An Antibody Fv Against the Chaperone Modulatory Protein CbpM

The target was the chaperone modulatory protein CbpM from Hyphomicrobiales, and the binder was an antibody Fv, a heavy and a light variable domain. Every structure here was modelled, and whether an edit helped, hurt or left binding alone was likewise decided by computation, not at the bench. Residues are numbered sequentially along each chain as shown, not by an antibody scheme.

Target sequence: MTPTTPPTSSPTSSPTSSPMSQQDFLVHSGIEVVTLEIWLDRQWILPDRTAGDPRFTAMDLARARLIRDLIRDFGVNDEGVGVILHLTDQLYDLRRALTALRDAQAAP

Starting design, heavy chain then light chain: VH: QVQLQQPGAELVKPGASVKLSCKASGYTLIEYNINWVKQRPGQGLEWIGNVYLMILFANYNEKFKNKATLTVDTSSSTAYMQLSSLTSDDSAFYYCVRSSQRPFDYWGQGTLVTVSA VL: EIVMTQAAPSVPVTPGESVSISCRSSKSLLDDDLGNVLNWFLQRPGQSPQLLIYRASNRASGVPDRFSGSGSETAFTLRTSRVEAEDVGVYYCMQSLGRRGTFGSGTKLELK

In silico complex, binder last:
Amino acid sequence: MTPTTPPTSSPTSSPTSSPMSQQDFLVHSGIEVVTLEIWLDRQWILPDRTAGDPRFTAMDLARARLIRDLIRDFGVNDEGVGVILHLTDQLYDLRRALTALRDAQAAP
Amino acid sequence: QVQLQQPGAELVKPGASVKLSCKASGYTLIEYNINWVKQRPGQGLEWIGNVYLMILFANYNEKFKNKATLTVDTSSSTAYMQLSSLTSDDSAFYYCVRSSQRPFDYWGQGTLVTVSA
Amino acid sequence: EIVMTQAAPSVPVTPGESVSISCRSSKSLLDDDLGNVLNWFLQRPGQSPQLLIYRASNRASGVPDRFSGSGSETAFTLRTSRVEAEDVGVYYCMQSLGRRGTFGSGTKLELK
């Protein structure tokens, strides 16, 4: 009897839990290497470089998808993308702070 | 494991509103967009709209912009769709669907909304 | 507004045969970075739709290799070789180029 379990996701890693290499990031995001180089230079994507080579997370995949949609679907220019990404980072920090405050108030 | 939990059915009266829930678990909510899709029994699929979780911004199919309101409560990992001014044309299955670099890769089981006097 | 057309509402097949299902769009689905943003779904009876093919030709996780997608710009084809009983259902194409997704009307695959 052959296994009924479907093949797992990409052999390079799960995009939700483990950091991925740049090659894996390009495969999962579907963007061209030239595009990624531009976005890295603009600091629109900020991979972890503490171990030397850049490491990307599932959050970076979501961020790359957002950038593409802002440009292509919403018609946002480069300066606008930069502003939106900055505000998105502030929103994320604020949501983390609110969660921490709420958890502190609910603690037994 | 990824789950998008939806109630199985909702029975509502014409003219009323209903708020459908979609509870997400098994993945990091902000990393995916949440979409909503309508399917009348025995018929095709219609995209209603989505929410970009990273910016909490909803986009709507023009056909549904005066019918549906999409929200997300990030603290409970629950997406909502409110349908207003219900008529028999609104009787359908309504799916919540997550999307990433692989569009619409996981679907909820759907909620059957029945509009009946 | 992009219109997605599946001209065949149903396709009868004999198990073991190959079948092709067509989808056309009113506008090119070619994106400079992603390629053709055309996706295929199978909805088996009584089930939610399942992603089969994304971006024209990439199989989703767990999809058998007898399924393949091809085409570009405005004309796309889903092919399944050696049709099995589990392949029955309605096949939908969907464009995801803009912020508004659009489904085709569906093509029902029926065993003879």
């Amino acid at each position: 009897m052959t296994p009924t379990t479907p093949p797992t996701s990409s052999p390079t890693s799960s995009p939700t839990s483990s950091p991925m290499s740049q090659q894996d990031f390009l495969v999962h995001s579907g963007i061209e290497v030239v595009t990624l180089e531009i976005w890295l230079d603009r600091q629109w994507i900020l991979p972890d470089r503490t171990a030397g080579d850049p490491r990307f997370t599932a959050m970076d995949l979501a961020r790359a998808r957002l950038i593409r949609d802002l440009i292509r679907d919403f018609g946002v220019n480069d300066e606008g993308v930069g502003v939106i990404l900055h505000l998105t980072d502030q929103l994320y920090d604020l949501r983390r702070a609110l969660t921490a405050l709420r958890d502190a108030q609910a603690a037994p | 494991q990824v789950q998008l939990q939806q109630p199985g059915a909702e029975l509502v009266k014409p003219g009323a509103s209903v708020k459908l829930s979609c509870k997400a678990s098994g993945y990091t909510l902000i990393e995916y967009n949440i979409n909503w899709v309508k399917q009348r029994p025995g018929q095709g699929l219609e995209w209603i709209g989505n929410v970009y979780l990273m910016i909490l911004f909803a986009n709507y199919n023009e056909k549904f912009k005066n019918k549906a309101t999409l929200t997300v409560d990030t603290s409970s990992s629950t997406a909502y769709m409110q349908l207003s001014s219900l008529t028999s044309d609104d009787s359908a299955f309504y799916y919540c669907v997550r999307s990433s670099q692989r569009p619409f890769d996981y679907w909820g089981q759907g909620t059957l909304v029945t509009v009946s006097a | 507004e992009i219109v997605m057309t599946q001209a065949a509402p149903s396709v009868p097949v004999t198990p073991g045969e190959s079948v092709s299902i067509s989808c056309r769009s009113s506008k090119s689905l070619l994106d400079d970075d992603l390629g053709n943003v055309l996706n295929w779904f199978l909805q088996r009876p009584g089930q939610s739709p399942q992603l089969l093919i994304y971006r024209a030709s990439n199989r989703a996780s767990g999809v058998p290799d007898r399924f393949s997608g091809s085409g570009s710009e405005t004309a796309f084809t889903l092919r399944t070789s050696r049709v099995e009983a589990e392949d029955v259902g309605v096949y939908y194409c969907m464009q995801s180029l803009g912020r508004r997704g659009t489904f085709g009307s569906g093509t029902k695959l029926e065993l003879k």

In the starting model, the heavy chain lay across the target's helices. In its second CDR loop, Tyr52 packed on the target's Leu66, Asp69 and Phe74 and hydrogen-bonded to Asp69, while Met54 packed on Ala62, Arg63 and Leu66. Ile55 added a contact with Leu66, and Phe57 and Asn59 both met Phe74. From the first loop, Ile30 and Glu31 reached Met59. The light chain covered the neighbouring charged patch: its Asp31 and Asp33 paired with the target's Arg72, its Leu34 lay on Arg68, and its Arg99 sat beside Asp73 and Phe74.

The first candidate carried one edit, light Arg99Lys, in the third CDR loop. The arginine's backbone hydrogen-bonded to the target's Asp73, and its side chain packed on Asp73 and Phe74. After Arg99Lys, the predicted affinity for the target was higher, and the edit was carried forward. Lysine kept the backbone bond and the packing on Asp73 but lost the contact with Phe74, while heavy Gln101 gained one with Leu61. A positive charge still faced an acid, but the contacts do not explain the gain.

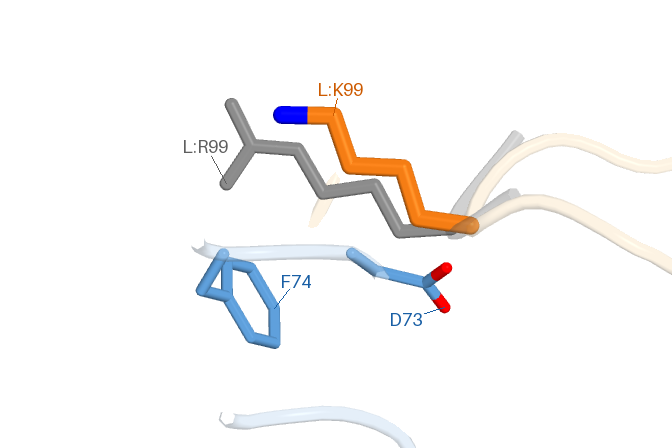
Light Arg99Lys, with the old side chain in gray, the new one in orange and the target's Asp73 and Phe74 in blue. Here and below, any dashes link polar atoms that lie close in one sampled model; the text follows the consensus of the predictions, so the two can differ.

The next candidate combined heavy Leu53Arg, heavy Arg102Lys and light Asp33Glu. Neither heavy residue had a steady contact with the target. Light Asp33 packed on the target's Ile31, and its side chain hydrogen-bonded to the backbone of Glu32 and to Thr35. The predicted affinity of this triple variant, set against the running best, came out far behind, so the incumbent stood. The model did not settle on a trustworthy arrangement of the complex, so no new contacts can be read and no single edit can be blamed.

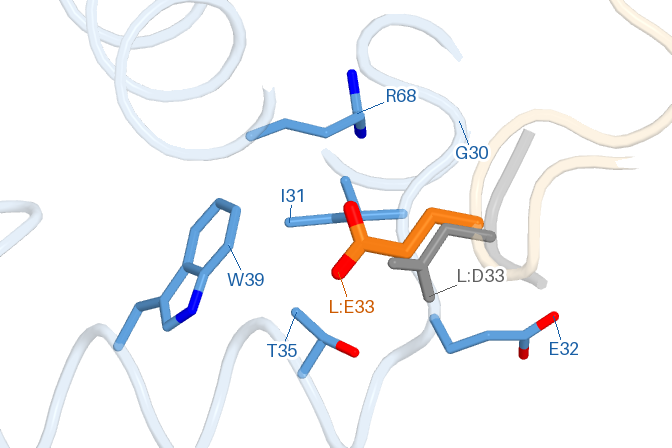
Light Asp33Glu, laid onto the earlier design's pose, with the target's Gly30, Ile31, Glu32, Thr35, Trp39 and Arg68.

Another candidate joined heavy Arg102Lys and light Asp33Glu to light Leu97Arg. Heavy Arg102 and light Asp33 were as just described; the backbone of light Leu97 hydrogen-bonded to the target's Arg72. Introducing the three edits gave an improvement in predicted binding, and all were carried forward. Light Glu33 now packed on Glu32 and formed salt bridges with both Arg68 and Arg72. Light Arg97 made only a faint contact with Asp73, and heavy Lys102 made none that was steady. The likely reason is the longer acid's reach to two arginines, though the edits were not separated.

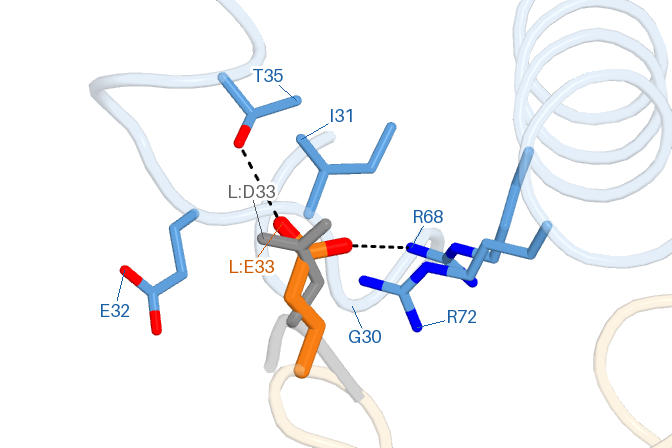
Light Asp33Glu, with the target's Gly30, Ile31, Glu32, Thr35, Arg68 and Arg72.

The next three edits all fell in the heavy chain: Ile30Leu, Ile55Tyr and Ser100Glu. Ile30 packed on the target's Met59, Ile55 packed on Leu66 and Thr88, and Ser100 grazed Arg65. Should these edits be adopted, the target was expected to be held far more weakly, and they were dropped. The complex again failed to resolve into a dependable model. Without readable contacts, the loss cannot be assigned to the leucine, the tyrosine or the glutamate.

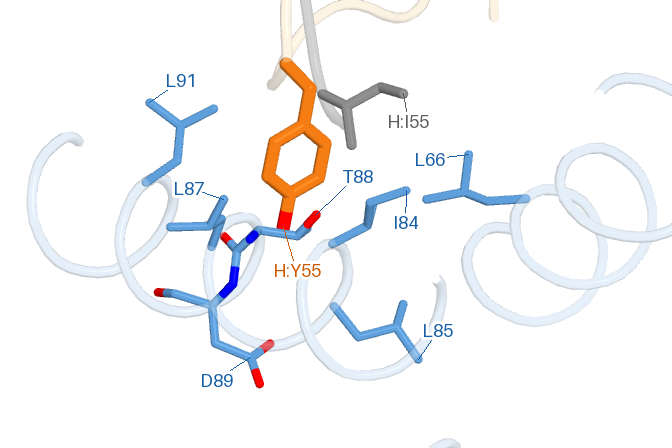
Heavy Ile55Tyr, laid onto the earlier design's pose, with the target's Leu66, Ile84, Leu85, Leu87, Thr88, Asp89 and Leu91.

A further candidate carried heavy Leu56Glu, light Leu34Asp and light Arg97His. Heavy Leu56 packed on the target's Leu91 and Arg95, light Leu34 on Arg68, and light Arg97 only brushed Asp73. With this triple mutant, predicted target binding was greatly diminished, and the incumbent was kept. Heavy Glu56 did form a salt bridge with Arg95, but light Asp34 and His97 had no steady contact. The binder also shifted: heavy Tyr52 lost its hydrogen bond to Asp69, and heavy Gln101 lost its packing on Arg65. One new charge pair probably did not repay the contacts given up.

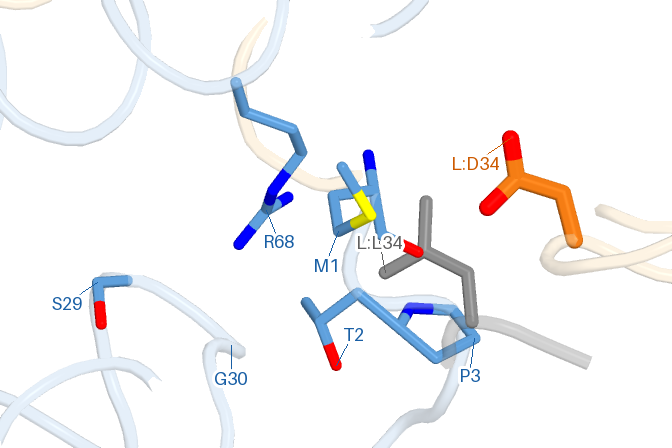
Light Leu34Asp, with the target's Met1, Thr2, Pro3, Ser29, Gly30 and Arg68.

Heavy Met54Leu, heavy Pro103Ile and light Arg97Val came next. Met54 packed on the target's Met59, Ala62, Arg63 and Leu66; Pro103 had no steady contact; light Arg97 touched Asp73 only weakly. After these edits, the predicted affinity for the target was higher, and the candidate became the incumbent. Leu54 kept all four of methionine's contacts, Ile103 packed on Pro11 and Thr12, and light Val97 still hardly met Asp73. The pose shifted, with the side chain of heavy Tyr32 now hydrogen-bonding to the backbone of Thr12 and heavy Ser100 to Arg65. The new nonpolar contact of Ile103 with Pro11 may have helped, but its share is unknown.

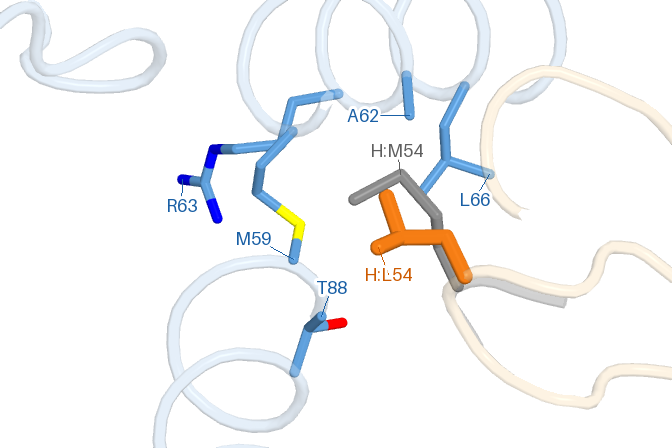
Heavy Met54Leu, with the target's Met59, Ala62, Arg63, Leu66 and Thr88.

The following candidate had heavy Asn59Met, light Arg55Val and light Val97Glu. Heavy Asn59 packed on the target's Phe74, light Arg55 on Pro11, and light Val97 was at the margin of Asp73. The predicted affinity of the variant, set against the running best, came out far behind, and the edits were dropped. Heavy Met59 still lay on Phe74, but light Val55 and Glu97 had no steady contact. Heavy Tyr52 lost its packing on Phe74, and heavy Gln101 lost the hydrogen bond from its side chain to the backbone of Ser29. Valine, shorter than arginine, probably could not reach Pro11, though that alone need not account for so large a drop.

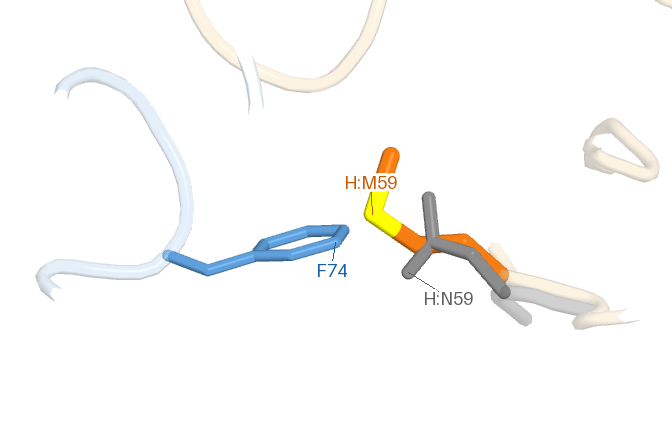
Heavy Asn59Met, with the target's Phe74.

Heavy Ile34Met, light Arg100Lys and light Gly101Ala were then tried together. None of the three original residues had a steady contact with the target. Introducing them brought no real shift in predicted binding, and the incumbent was retained. The new residues made no steady contacts either. Elsewhere, heavy Lys102 gained a salt bridge with Asp69, while heavy Gln101 lost its bond to the backbone of Ser29. The even result fits conservative edits made away from the interface.

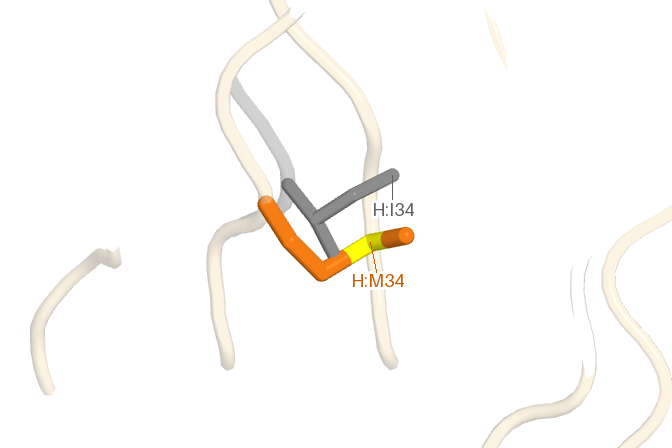
Heavy Ile34Met, with no target residue close enough to be drawn.

The next candidate comprised heavy Gln101Leu, light Asp32Glu and light Lys99Tyr. The side chain of Gln101 hydrogen-bonded to the target's Arg65 and to the backbone of Ser29, and it also packed on Arg65. Light Asp32 formed a salt bridge with Arg72, and light Lys99 packed on Phe74. Should the three be adopted, the target was expected to be held far more weakly, so they were set aside. Heavy Leu101 packed on Ser29, Gly30 and Arg65, light Glu32 kept its salt bridge, and light Tyr99 stayed on Phe74. The clearest loss was at heavy 101, where leucine's nonpolar side chain cannot form hydrogen bonds, but the edits were not tested apart.

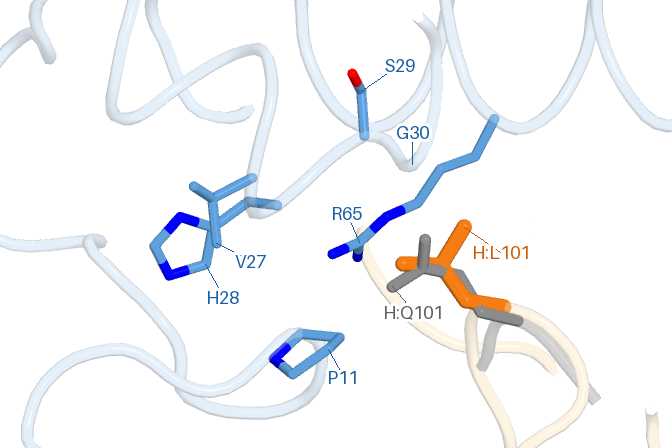
Heavy Gln101Leu, with the target's Pro11, Val27, His28, Ser29, Gly30 and Arg65.

Heavy Leu54Phe, heavy Ile55Leu and light Arg55Glu followed. Heavy Leu54 packed on the target's Met59, Ala62, Arg63 and Leu66, heavy Ile55 on Leu66 and Thr88, and light Arg55 on Pro11. With this triple mutant, predicted target binding was greatly diminished, and the incumbent stayed. Phe54 kept leucine's contacts and added Thr88, but Leu55 retained only Leu66, and light Glu55 lost Pro11. The pose moved, and heavy Asn59 came away from Phe74. The bulkier phenylalanine may have disturbed the fit of the loop, but the other two edits could equally be responsible.

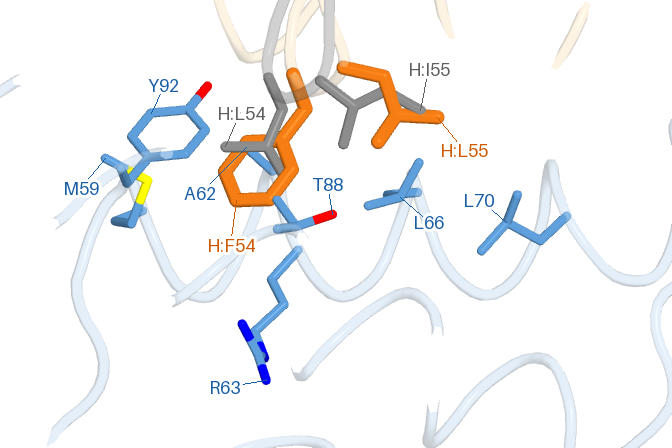
Heavy Leu54Phe and Ile55Leu, with the target's Met59, Ala62, Arg63, Leu66, Leu70, Thr88 and Tyr92.

Heavy Ile34Met was next tried alone. The isoleucine had no steady contact with the target. After Ile34Met, the predicted affinity for the target was about the same, and the edit was not carried forward. Met34 made no steady contact either, although the backbone of heavy Leu54 gained a hydrogen bond to Tyr92. Swapping one nonpolar side chain for another away from the target seems to have mattered little.

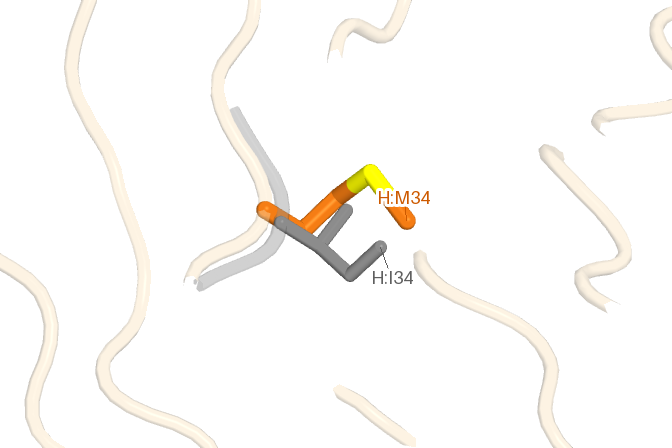
Heavy Ile34Met as a single edit, with no target residue close enough to be drawn.

Another candidate brought together heavy Tyr52Leu, heavy Ile55Asn and light Glu33Arg. Tyr52 packed on the target's Leu66, Asp69 and Phe74 and hydrogen-bonded to Asp69; Ile55 packed on Leu66 and Thr88; light Glu33 held salt bridges with Arg68 and Arg72. The predicted affinity of the variant, set against the running best, came out far behind, and the incumbent remained. No reliable arrangement emerged from the modelling. Placing an arginine opposite two target arginines would be expected to replace attraction with repulsion, though the other edits may have contributed as much.

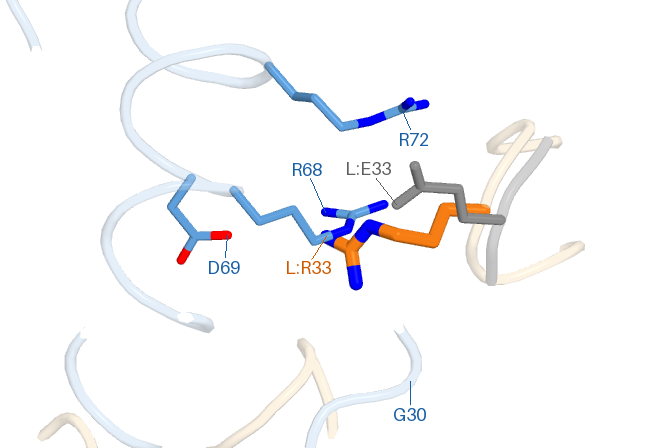
Light Glu33Arg, laid onto the earlier design's pose, with the target's Gly30, Arg68, Asp69 and Arg72.

Heavy Ile34Met returned in the next candidate, beside heavy Leu53Arg and light Gly101Ala. None of the three original residues had a steady contact with the target. Introducing the edits gave an improvement in predicted binding, and all three were carried forward. Arg53 packed on Ala62, Arg65 and Leu66 and formed a salt bridge with Asp69, despite lying close to the like charge of Arg65. The pose shifted, and heavy Tyr52 exchanged its hydrogen bond to Asp69 for one to Asp73. Met34 and light Ala101 still touched nothing steadily, so the new charge pair at position 53 is the likeliest source of the gain.

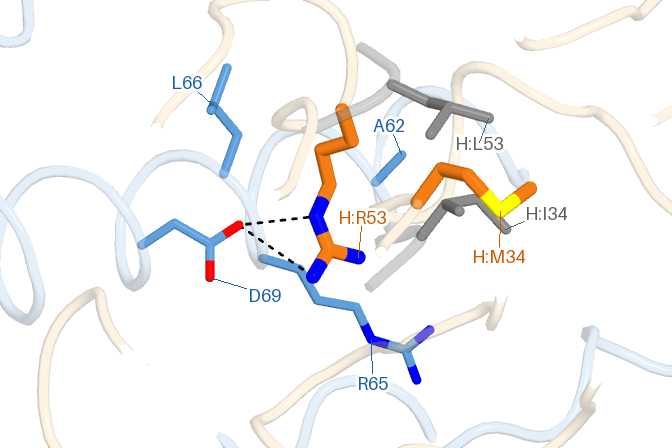
Heavy Leu53Arg and Ile34Met, with the target's Ala62, Arg65, Leu66 and Asp69.

Light Leu34Glu was tested by itself. The leucine packed on the target's Arg72. Should Leu34Glu be adopted, the target was expected to be held about equally tightly, so the incumbent was kept. Glu34 formed a salt bridge with Arg72, while light Lys99 lost its packing on Phe74. Arg72 was already paired with light Asp31 and Glu33, so a further acid may have had little to add.

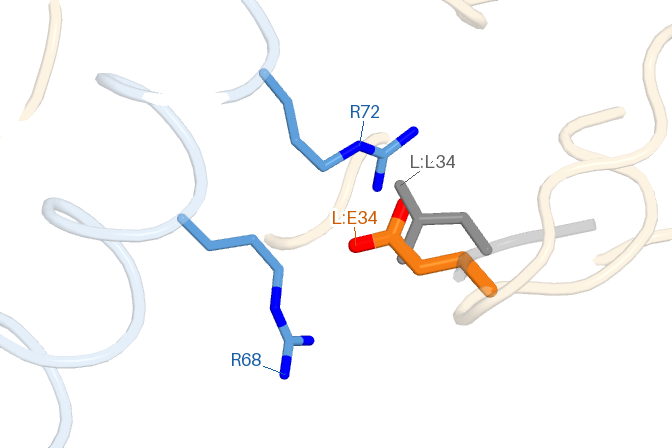
Light Leu34Glu, with the target's Arg68 and Arg72.

Heavy Arg53Tyr was also a single edit. The arginine packed on the target's Ala62, Arg65 and Leu66 and held the salt bridge with Asp69. With the Arg53Tyr mutant, predicted target binding was diminished, and the edit was rejected. Tyr53 only grazed Arg95. Heavy Ile30 regained Met59 and Ala62, and heavy Tyr52 returned to its hydrogen bond with Asp69, but this did not make up the difference. An uncharged tyrosine cannot replace arginine's salt bridge, which probably explains the decline.

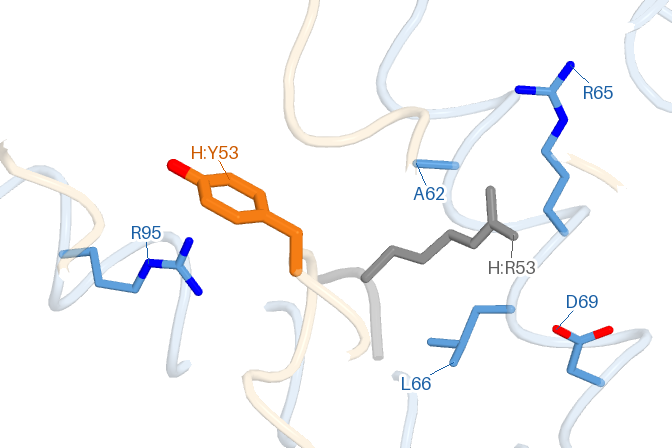
Heavy Arg53Tyr, with the target's Ala62, Arg65, Leu66, Asp69 and Arg95.

The overall best was therefore the candidate that brought in heavy Arg53, together with heavy Met34 and light Ala101, on top of the edits already carried forward. Its predicted binding was far better than that of the starting design.

Final design, heavy chain then light chain: VH: QVQLQQPGAELVKPGASVKLSCKASGYTLIEYNMNWVKQRPGQGLEWIGNVYRLILFANYNEKFKNKATLTVDTSSSTAYMQLSSLTSDDSAFYYCVRSSQKIFDYWGQGTLVTVSA VL: EIVMTQAAPSVPVTPGESVSISCRSSKSLLDDELGNVLNWFLQRPGQSPQLLIYRASNRASGVPDRFSGSGSETAFTLRTSRVEAEDVGVYYCMQSVGKRATFGSGTKLELK

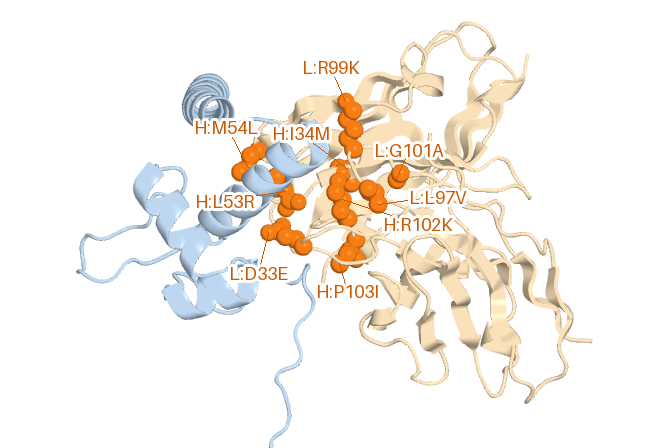
The whole final complex, with the target in pale blue, the binder in pale orange and the side chains that differ from the start as orange spheres.

What the predictions favor for this target is a nonpolar core flanked by well-matched charges. In the heavy chain, position 54 suits a medium-sized nonpolar side chain such as leucine, lying on Met59, Ala62, Arg63 and Leu66. Position 55 is best left as isoleucine: tyrosine, leucine and asparagine all appeared in much weaker candidates, though never alone. Tyr52 is worth keeping for its packing and its hydrogen bond to a target acid. Position 53 has the clearest evidence, since arginine paired with Asp69 and tyrosine alone was worse. Arginine there had also appeared in an early candidate that failed, so its benefit may depend on the surrounding design. Ile103 offers a nonpolar contact for Pro11, and Gln101 a polar one near the same end of the target.

In the light chain, acids at 31 and 33 answer the target's Arg68 and Arg72. Glutamate at 33 looks favorable, an arginine there looks risky, and another acid at 34 brought no gain. A lysine at 99 suits the neighbourhood of Asp73 and Phe74, and Arg55 keeps a contact with Pro11 that both valine and glutamate lost. Heavy 34 can be varied with little expected effect. The things to avoid are repelling the target's arginines, giving up hydrogen bonds for purely nonpolar contact, and disturbing the packed heavy-chain loop, with the caution that most of these warnings come from edits made together.